Nanobody variants against a Sphingobacteriaceae ribonuclease inhibitor

The target, a ribonuclease inhibitor from Sphingobacteriaceae (possibly a single domain of it): MNTNNNKTILTIYLDGSTITSIPSFYKQINEQLMQEEDWQLGESLDALDDVLYGGYGKWKNYDLLEIVWKDIAVSERALGIEATKAYYEAKPGAGSAYNQDFVKEKLKQLEEGTGQTYFEMVMEIIESHRDRVSLTKKS

The starting binder, a 115-residue nanobody: EVQLVESGGGLVQTGDSLRLSCAASGSASNFFLMAWFRQAPGKQRELVARVSVTGREQYADFAKVRFTISRDTAKQTVYLQMSSLRPEDTAVYYCAVTGNQEVYWGQGTQVTVSS

Folding the sequences together gives this model.
């Protein structure tokens, strides 16, 4: 293991101009971080959180991860309000009375401005790992 | 538990400026979204502005020119600078913060703009 002055860094690149959907976002995450594994991440925020923790995947062998997100504004729009509504409406169990109330509340929060878009939920997860993971935004 | 404390409201005259502040406490994590809402008598509560931990700001149309939202992430505090106030800005102004899909509301601070 390197000393603090000699920390190793893995830099990965997300091409935001081609991140046009939730599946395409995870496709790039898998391409950048999971090439050395014989399995791939599912398309979930929990899976994103797990890979950024660093217990598996390519960056497990590094001290720090740098994410360079090119054309991030395109990704932000693509993972915005409409993608997030579709995300909540597609969740398993959305048709039950209990889950209908949950989905309705999340949709209300999005419309009024207190809710997070999928892009914002991704950014919150990245921010929660800021001790070892950095994000460089390119607009 | 998360607590929100708004301050800075009051009675002012048309054309005056006011700065509202809202300090959030009781969370180990930064809130992703901090926002200001307002509710005038007999009207529904409406968004004024919001700002994310990454600095992205969003404004209601009526606020785009006259109001500025900002945050101090170290203090977990959000501000609303209101300029060129008009009587129609009279409302209770509420702070709201969002993190991990939970929304927390303040008690509100009254802003009254006299002609």
């Amino acid at each position: 293991m390197n000393t603090n002055n000699n920390k190793t860094i893995l830099t990965i690149y997300l091409d935001g101009s081609t991140i046009t959907s939730i599946p395409s976002f995870y496709k790039q995450i898998n391409e950048q971080l999971m090439q050395e594994e014989d399995w791939q991440l599912g398309e979930s925020l929990d899976a994103l959180d797990d890979v950024l923790y660093g217990g598996y995947g390519k960056w497990k062998n590094y001290d720090l991860l740098e994410i360079v997100w090119k054309d991030i504004a395109v990704s932000e729009r693509a993972l915005g309000i409409e993608a997030t509504k579709a995300y909540y409406e597609a969740k398993p169990g959305a048709g039950s009375a209990y889950n209908q109330d949950f989905v309705k509340e999340k949709l209300k929060q999005l419309e009024e401005g207190t809710g997070q878009t999928y892009f914002e939920m991704v950014m919150e997860i990245i921010e929660s790992h800021r001790d070892r993971v950095s994000l460089t935004k390119k607009s | 538990e998360v607590q929100l404390v708004e301050s800075g409201g009051g009675l002012v005259q048309t054309g005056d400026s006011l700065r509202l502040s809202c300090a959030a406490s009781g969370s180990a994590s930064n809130f992703f979204l901090m926002a200001w809402f307002r509710q005038a008598p007999g009207k529904q509560r409406e968004l004024v502005a919001r700002v994310s931990v990454t600095g992205r700001e969003q404004y209601a149309d009526f606020a785009k020119v006259r109001f500025t939202i900002s945050r101090d992430t170290a203090k977990q505090t959000v501000y609303l600078q209101m300029s060129s106030l008009r009587p129609e800005d009279t409302a209770v102004y509420y702070c709201a913060v969002t993190g991990n899909q939970e929304v927390y509301w303040g008690q509100g601070t009254q802003v009254t703009v006299s002609s």

Residues are numbered sequentially along each chain, with no antibody numbering scheme. All structures and binding outcomes here are computed predictions, and none has been measured.

The site centers on a target loop, Gly113 to Thr117, and the acidic helix that follows it, bearing Glu120, Met123, Glu124 and Glu127. At the outset, binder framework residues Phe37 and Trp105 lie against the loop's Thr114, CDR1 rests on the helix, and CDR2 reaches across to target Glu76. CDR3 contacts the loop, Glu124, Tyr88 and Lys106. Each variant is compared with the parent sequence, meaning the best design up to that point.

1. The change p.Thr98Val, in CDR3, is predicted to weaken binding. Binder Thr98 hydrogen-bonds to the backbone of target Thr114 and leans against Gln116. Valine has nearly the same shape but no hydroxyl, and the variant cannot be placed on the target with confidence. The likely inference is that the hydroxyl matters here, beyond the space the side chain fills.

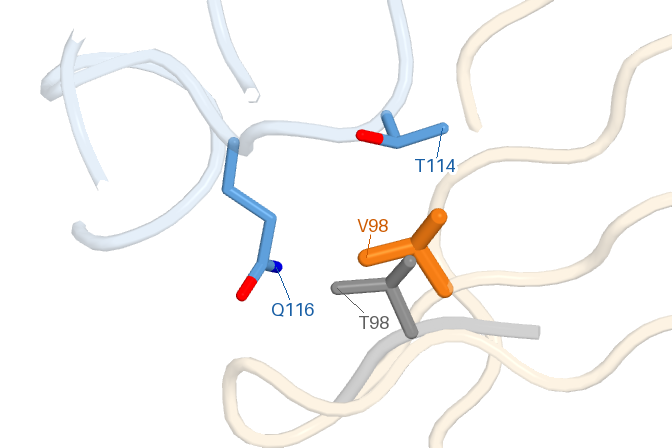
Close-up of p.Thr98Val beside target Thr114 and Gln116, with the old side chain in gray, the new one in orange and target residues in blue. In every panel, a dashed line is a polar contact in that particular model; some don't hold up in repeat predictions, and the text doesn't count them.

2. The CDR3 pair p.Asn100Ser + p.Gln101Leu scores far below the parent sequence. The backbone of binder Asn100 bonds to target Glu124, while Gln101 hydrogen-bonds to Tyr88, makes backbone-mediated bonds with Lys106 and Gln116, and touches Met121. Leucine cannot reproduce an amide's polar interactions, but with no reliable model of the complex and both changes made together, neither can be singled out.

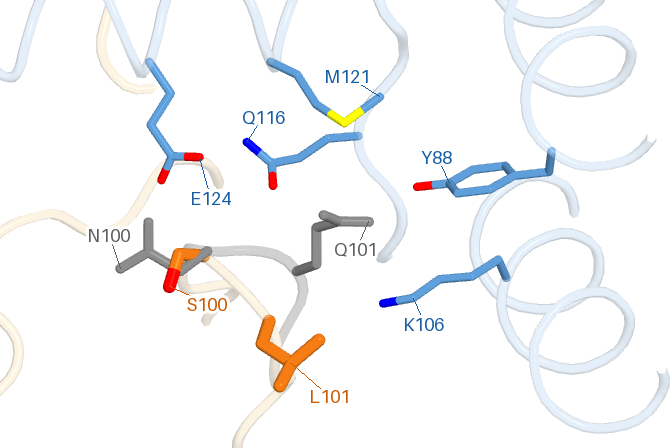
The variant p.Asn100Ser + p.Gln101Leu laid onto the parent's pose, with target Tyr88, Lys106, Gln116, Met121 and Glu124.

3. At the same positions, p.Asn100His + p.Gln101Tyr underperforms in silico. Both new side chains can hydrogen-bond, yet the binding mode becomes uncertain. Rings are bulkier and less adaptable than the amides they replace, and may fit poorly among target Tyr88, Gln116 and Glu124.

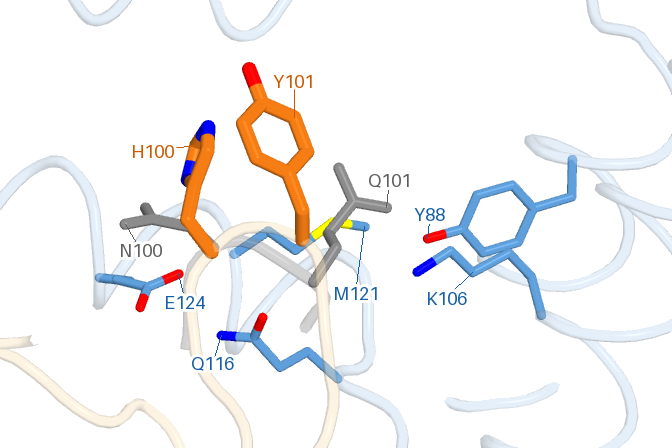
The variant p.Asn100His + p.Gln101Tyr overlaid on the parent's pose, near target Tyr88, Lys106, Gln116, Met121 and Glu124.

4. In CDR1, p.Phe32Met is predicted to strengthen binding greatly. Binder Phe32 lies across target Glu120, Met123 and Glu124; methionine keeps that footprint and adds Gln116. A flexible, nonpolar chain can probably follow Met123 and the aliphatic stems of the glutamates better than a rigid ring does. Elsewhere, binder Asn30 gains contact and a hydrogen bond with target Glu127, and binder Leu33 meets Thr114. The salt bridge from binder Arg56 to Glu76 is lost, as is the contact of binder Gln101 with Met121. This variant becomes the parent sequence.

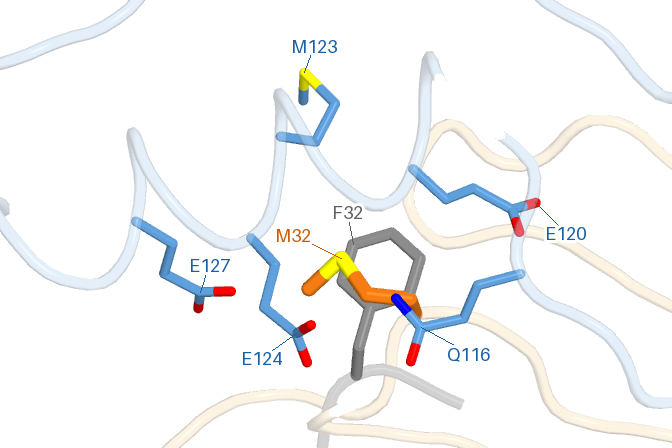
The p.Phe32Met change among target Gln116, Glu120, Met123, Glu124 and Glu127.

5. Made alone, p.Asn100Ser scores below the new parent sequence. Binder Asn100 now makes backbone hydrogen bonds to target Gln116 and Glu124, and serine retains only the one to Glu124. Since these bonds use the main chain, the side chain presumably acts indirectly, by influencing how CDR3 sits.

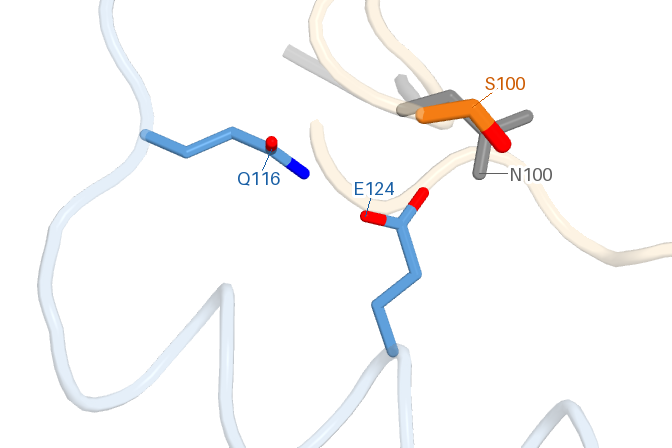
The p.Asn100Ser change next to target Gln116 and Glu124.

6. The change p.Asn100Asp is computed to be highly unfavorable. No dependable placement emerges, so the fate of the backbone bonds to target Gln116 and Glu124 is unknown. Aspartate is almost the same size as asparagine, which points to charge: it would bring a carboxylate close to Glu124 on an already acidic helix.

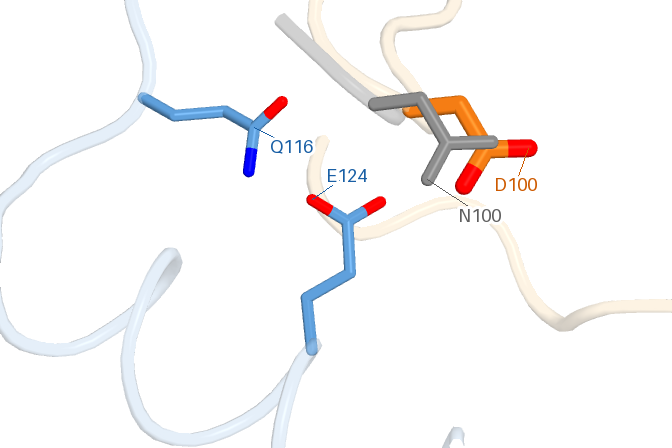
The p.Asn100Asp change, shown with target Gln116 and Glu124.

7. In CDR2, p.Ser52Phe is predicted to weaken binding sharply. Binder Ser52 hydrogen-bonds to target Glu76, whereas phenylalanine gives up that bond and lies against Glu120. Binder Arg56 recovers its salt bridge to Glu76 and loses contact with Arg77. A large hydrophobic ring seems a poor exchange for a small hydroxyl in these acidic surroundings, even with the salt bridge restored.

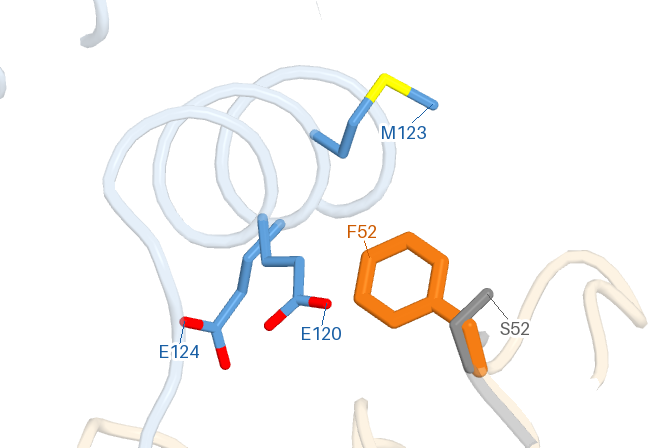
The p.Ser52Phe change with the old binder laid onto the new pose, beside target Glu120, Met123 and Glu124.

8. The CDR3 change p.Glu102Gly underperforms badly in silico. Binder Glu102 only grazes target Gln116, so its contacts do not explain the result, nor why the modelled complex becomes unreliable. One possibility is that glycine loosens the loop that presents Asn100 and Gln101.

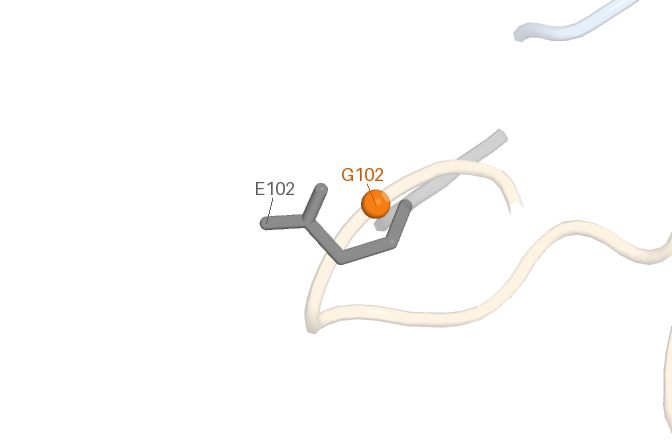
The p.Glu102Gly change, with no target residue near enough to be drawn.

9. Back in CDR1, p.Met32His scores far below the parent sequence. Binder Met32 spreads over target Gln116, Glu120, Met123 and Glu124, and with histidine there is no trustworthy arrangement to inspect. A short, polar ring probably lacks both the reach and the nonpolar surface that methionine offers this helix.

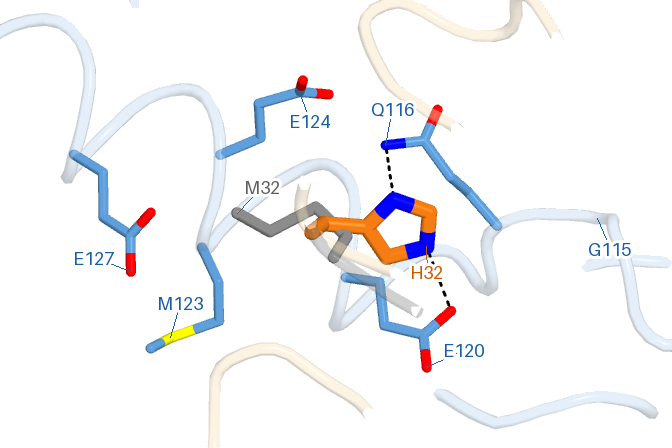
The p.Met32His change amid target Gly115, Gln116, Glu120, Met123, Glu124 and Glu127.

10. For p.Met32Asn, the computed effect is strongly unfavorable. Asparagine forms a hydrogen bond to target Gln116 and still touches Glu124, but lets go of Glu120 and Met123. Binder Asn30 loses its hydrogen bond to Glu127, while binder Gln101 regains Met121. The new polar bond apparently cannot make up for the lost coverage of the helix.

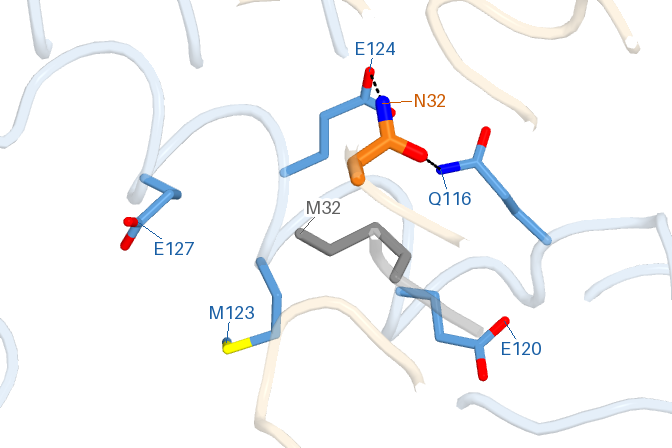
The p.Met32Asn change with target Gln116, Glu120, Met123, Glu124 and Glu127.

11. The CDR2 change p.Arg56Tyr outperforms the parent sequence in silico. Binder Arg56 lies against target Glu76 and Arg77, with no salt bridge to the former in this parent and with its positive charge close to the latter. Tyrosine keeps both contacts without the charge, plausibly relieving repulsion. Further off, binder Ser29 and Thr98 gain hydrogen bonds to target Arg130 and Gln116, respectively, and binder Met32 trades Gln116 for Glu127. The Asn30 hydrogen bond to Glu127 and the Leu33 contact with Thr114 disappear. Tyr56 is carried forward alongside Met32.

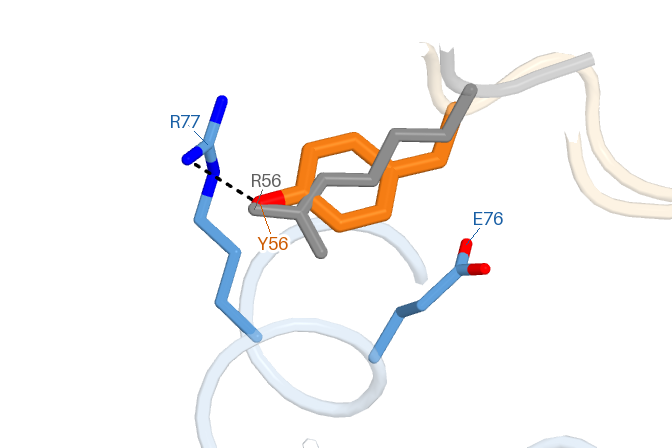
The p.Arg56Tyr change against target Glu76 and Arg77.

12. Combining p.Met32Tyr + p.Arg50Thr is predicted to weaken binding substantially. Binder Met32 now covers target Met123, Glu124 and Glu127, and binder Arg50, in CDR2, forms a salt bridge with Glu120 and a hydrogen bond to the Gly115 backbone. Threonine is short and uncharged, and tyrosine returns a ring to position 32. Either could be responsible, and the prediction settles on no clear complex.

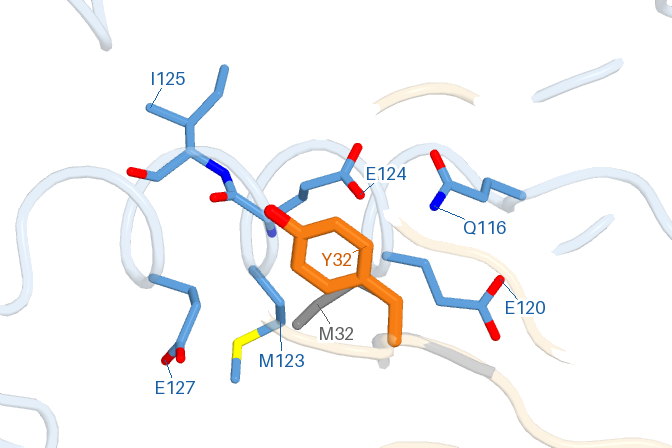
Tyr32 of p.Met32Tyr + p.Arg50Thr laid onto the parent's pose, with target Gln116, Glu120, Met123, Glu124, Ile125 and Glu127.

13. The pair p.Met32Lys + p.Thr54Leu scores far below the parent sequence. Binder Thr54, in CDR2, hydrogen-bonds to target Glu76 and sits against Phe119 and Lys137; leucine has no hydroxyl to offer. Lysine might seem suited to an acidic helix, but it also puts a charge near target Met123. The variant's position on the target is unresolved, and the effects cannot be separated.

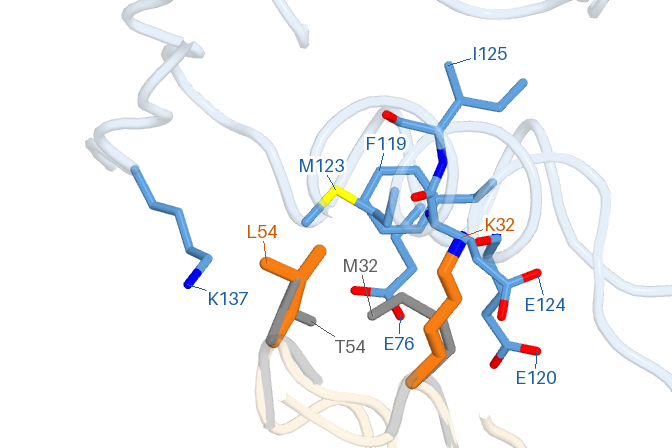
The variant p.Met32Lys + p.Thr54Leu superposed on the parent's pose, with target Glu76, Phe119, Glu120, Met123, Glu124, Ile125 and Lys137.

14. Within CDR2, p.Arg50Tyr + p.Ser52Trp is computed to be very unfavorable. The binder gives up the charge that pairs with target Glu120 and the serine hydroxyl that bonds to Glu76, and no convincing docking results. Neighboring aromatic rings may also crowd this polar part of the interface.

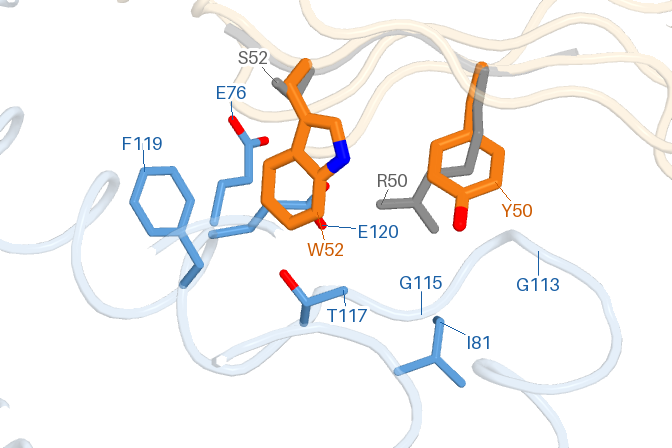
The variant p.Arg50Tyr + p.Ser52Trp set on the parent's pose, with target Glu76, Ile81, Gly113, Gly115, Thr117, Phe119 and Glu120.

15. On its own, p.Arg50Gly underperforms by a wide margin in silico. Removing the side chain takes away the means of bridging to target Glu120 and bonding to the Gly115 backbone, and the complex is again poorly defined. Glycine may also loosen the binder locally, but the simplest reading, consistent with the threonine and tyrosine variants, is that arginine anchors the interface.

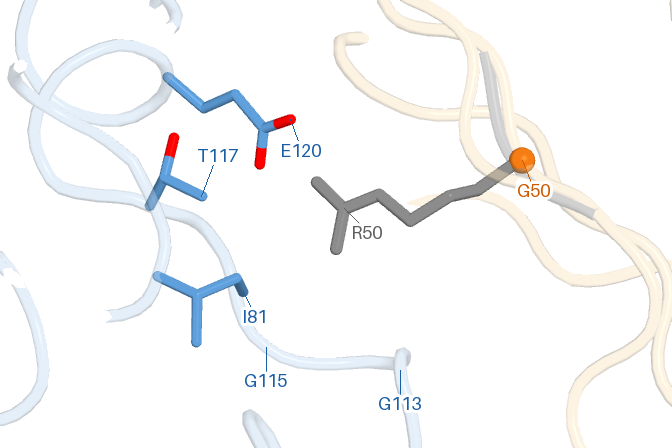
The p.Arg50Gly variant laid onto the parent's pose, near target Ile81, Gly113, Gly115, Thr117 and Glu120.

16. With p.Ala28Gln + p.Ser52Gly, binding is predicted to weaken markedly. In CDR1, the backbone bond from binder Ala28 to target Arg130 gives way to a glancing contact. Gly52 has no bond to Glu76 and merely brushes Glu120. Binder Ser29 and Thr98 also lose their hydrogen bonds to Arg130 and Gln116. The changes are not isolated, although loss of the Ser52 hydroxyl is a feature shared with the phenylalanine and tryptophan variants.

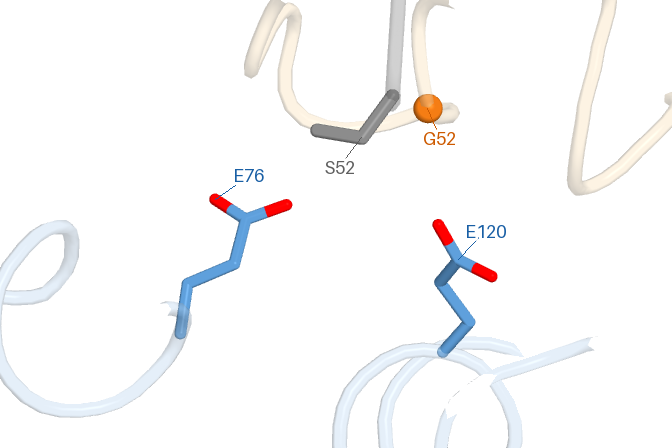
The p.Ser52Gly change from p.Ala28Gln + p.Ser52Gly, with target Glu76 and Glu120.

17. The CDR1 pair p.Asn30Arg + p.Met32Tyr scores far below the parent sequence. Arg30 touches target Glu127 and Ser128, but loses the backbone bond that Asn30 made to Glu127 and brings a like charge near target Arg130. Tyr32 keeps Glu124 and Glu127 while leaving Met123, which binder Val53 also releases. Binder Gln101 gains a hydrogen bond to Lys106, but the Ser29 bond to Arg130 and the Thr98 bond to Gln116 are gone. Both repulsion and the uncovering of Met123 could contribute.

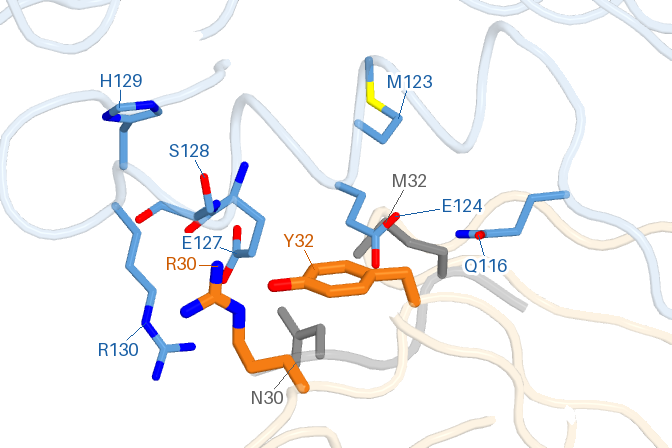
The changes p.Asn30Arg + p.Met32Tyr beside target Gln116, Met123, Glu124, Glu127, Ser128, His129 and Arg130.

18. Together, p.Leu33Ile + p.Gly99Arg are computed to be favorable. In CDR1, Leu33 only skims the target loop and Glu120, whereas Ile33 sits firmly against Gln116 and Glu120. In CDR3, Gly99 grazes Glu124, and Arg99 is only lightly in touch with Gln116 and Glu124. Its charge may suit the acidic helix, though no salt bridge appears. Binder Met32 and Thr98 settle against Gln116 and Asn30 regains its hydrogen bond to Glu127, while Met32 leaves Glu127 and Ser29 loses its bond to Arg130. Closer packing around Gln116 is a plausible explanation, but neither change can be credited alone. Both are kept.

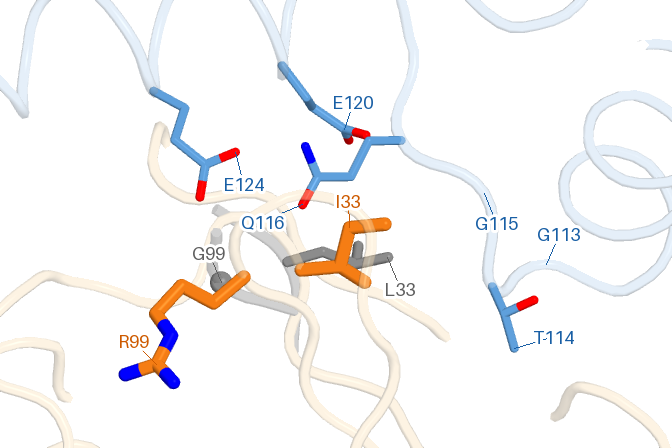
The changes p.Leu33Ile + p.Gly99Arg with target Gly113, Thr114, Gly115, Gln116, Glu120 and Glu124.

The best design overall carries p.Phe32Met + p.Leu33Ile + p.Arg56Tyr + p.Gly99Arg. It scores far above the starting nanobody, and its interface is predicted with confidence.

Its sequence: EVQLVESGGGLVQTGDSLRLSCAASGSASNFMIMAWFRQAPGKQRELVARVSVTGYEQYADFAKVRFTISRDTAKQTVYLQMSSLRPEDTAVYYCAVTRNQEVYWGQGTQVTVSS

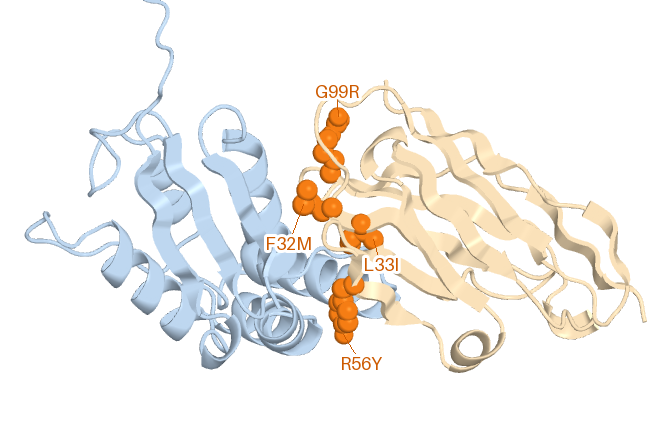
The whole final complex, with the target in pale blue, the binder in pale orange and the side chains that differ from the start as orange spheres.

Against this target, the predictions favor flexible nonpolar coverage of the acidic helix, surrounded by well-placed polar groups. Binder position 32 does best with methionine lying over target Gln116, Glu120, Met123 and Glu124. Position 50 favors arginine, paired with Glu120. Small hydroxyl side chains at 52 and 54 bond to Glu76, with firmer evidence for Ser52, and position 56 prefers neutral tyrosine to arginine beside target Arg77. In CDR3, the models favor the hydroxyl of Thr98, which ends up bonded to Gln116, and the neutral amide of Asn100, whose backbone bonds to Glu124. Gln101, reaching Tyr88 and Lys106, looks worth keeping, though it is never changed alone, and Ile33 and Arg99 are supported only as a pair. Binder Phe37, Val103 and Trp105 cover target Thr114 but remain untested.

The predictions argue against rings or short polar side chains at binder position 32, bulk at 52, a negative charge at 100, and glycine at 50 or 102. More tentatively, they also disfavor positive charges close to target Arg77 or Arg130, which flank this otherwise acidic surface.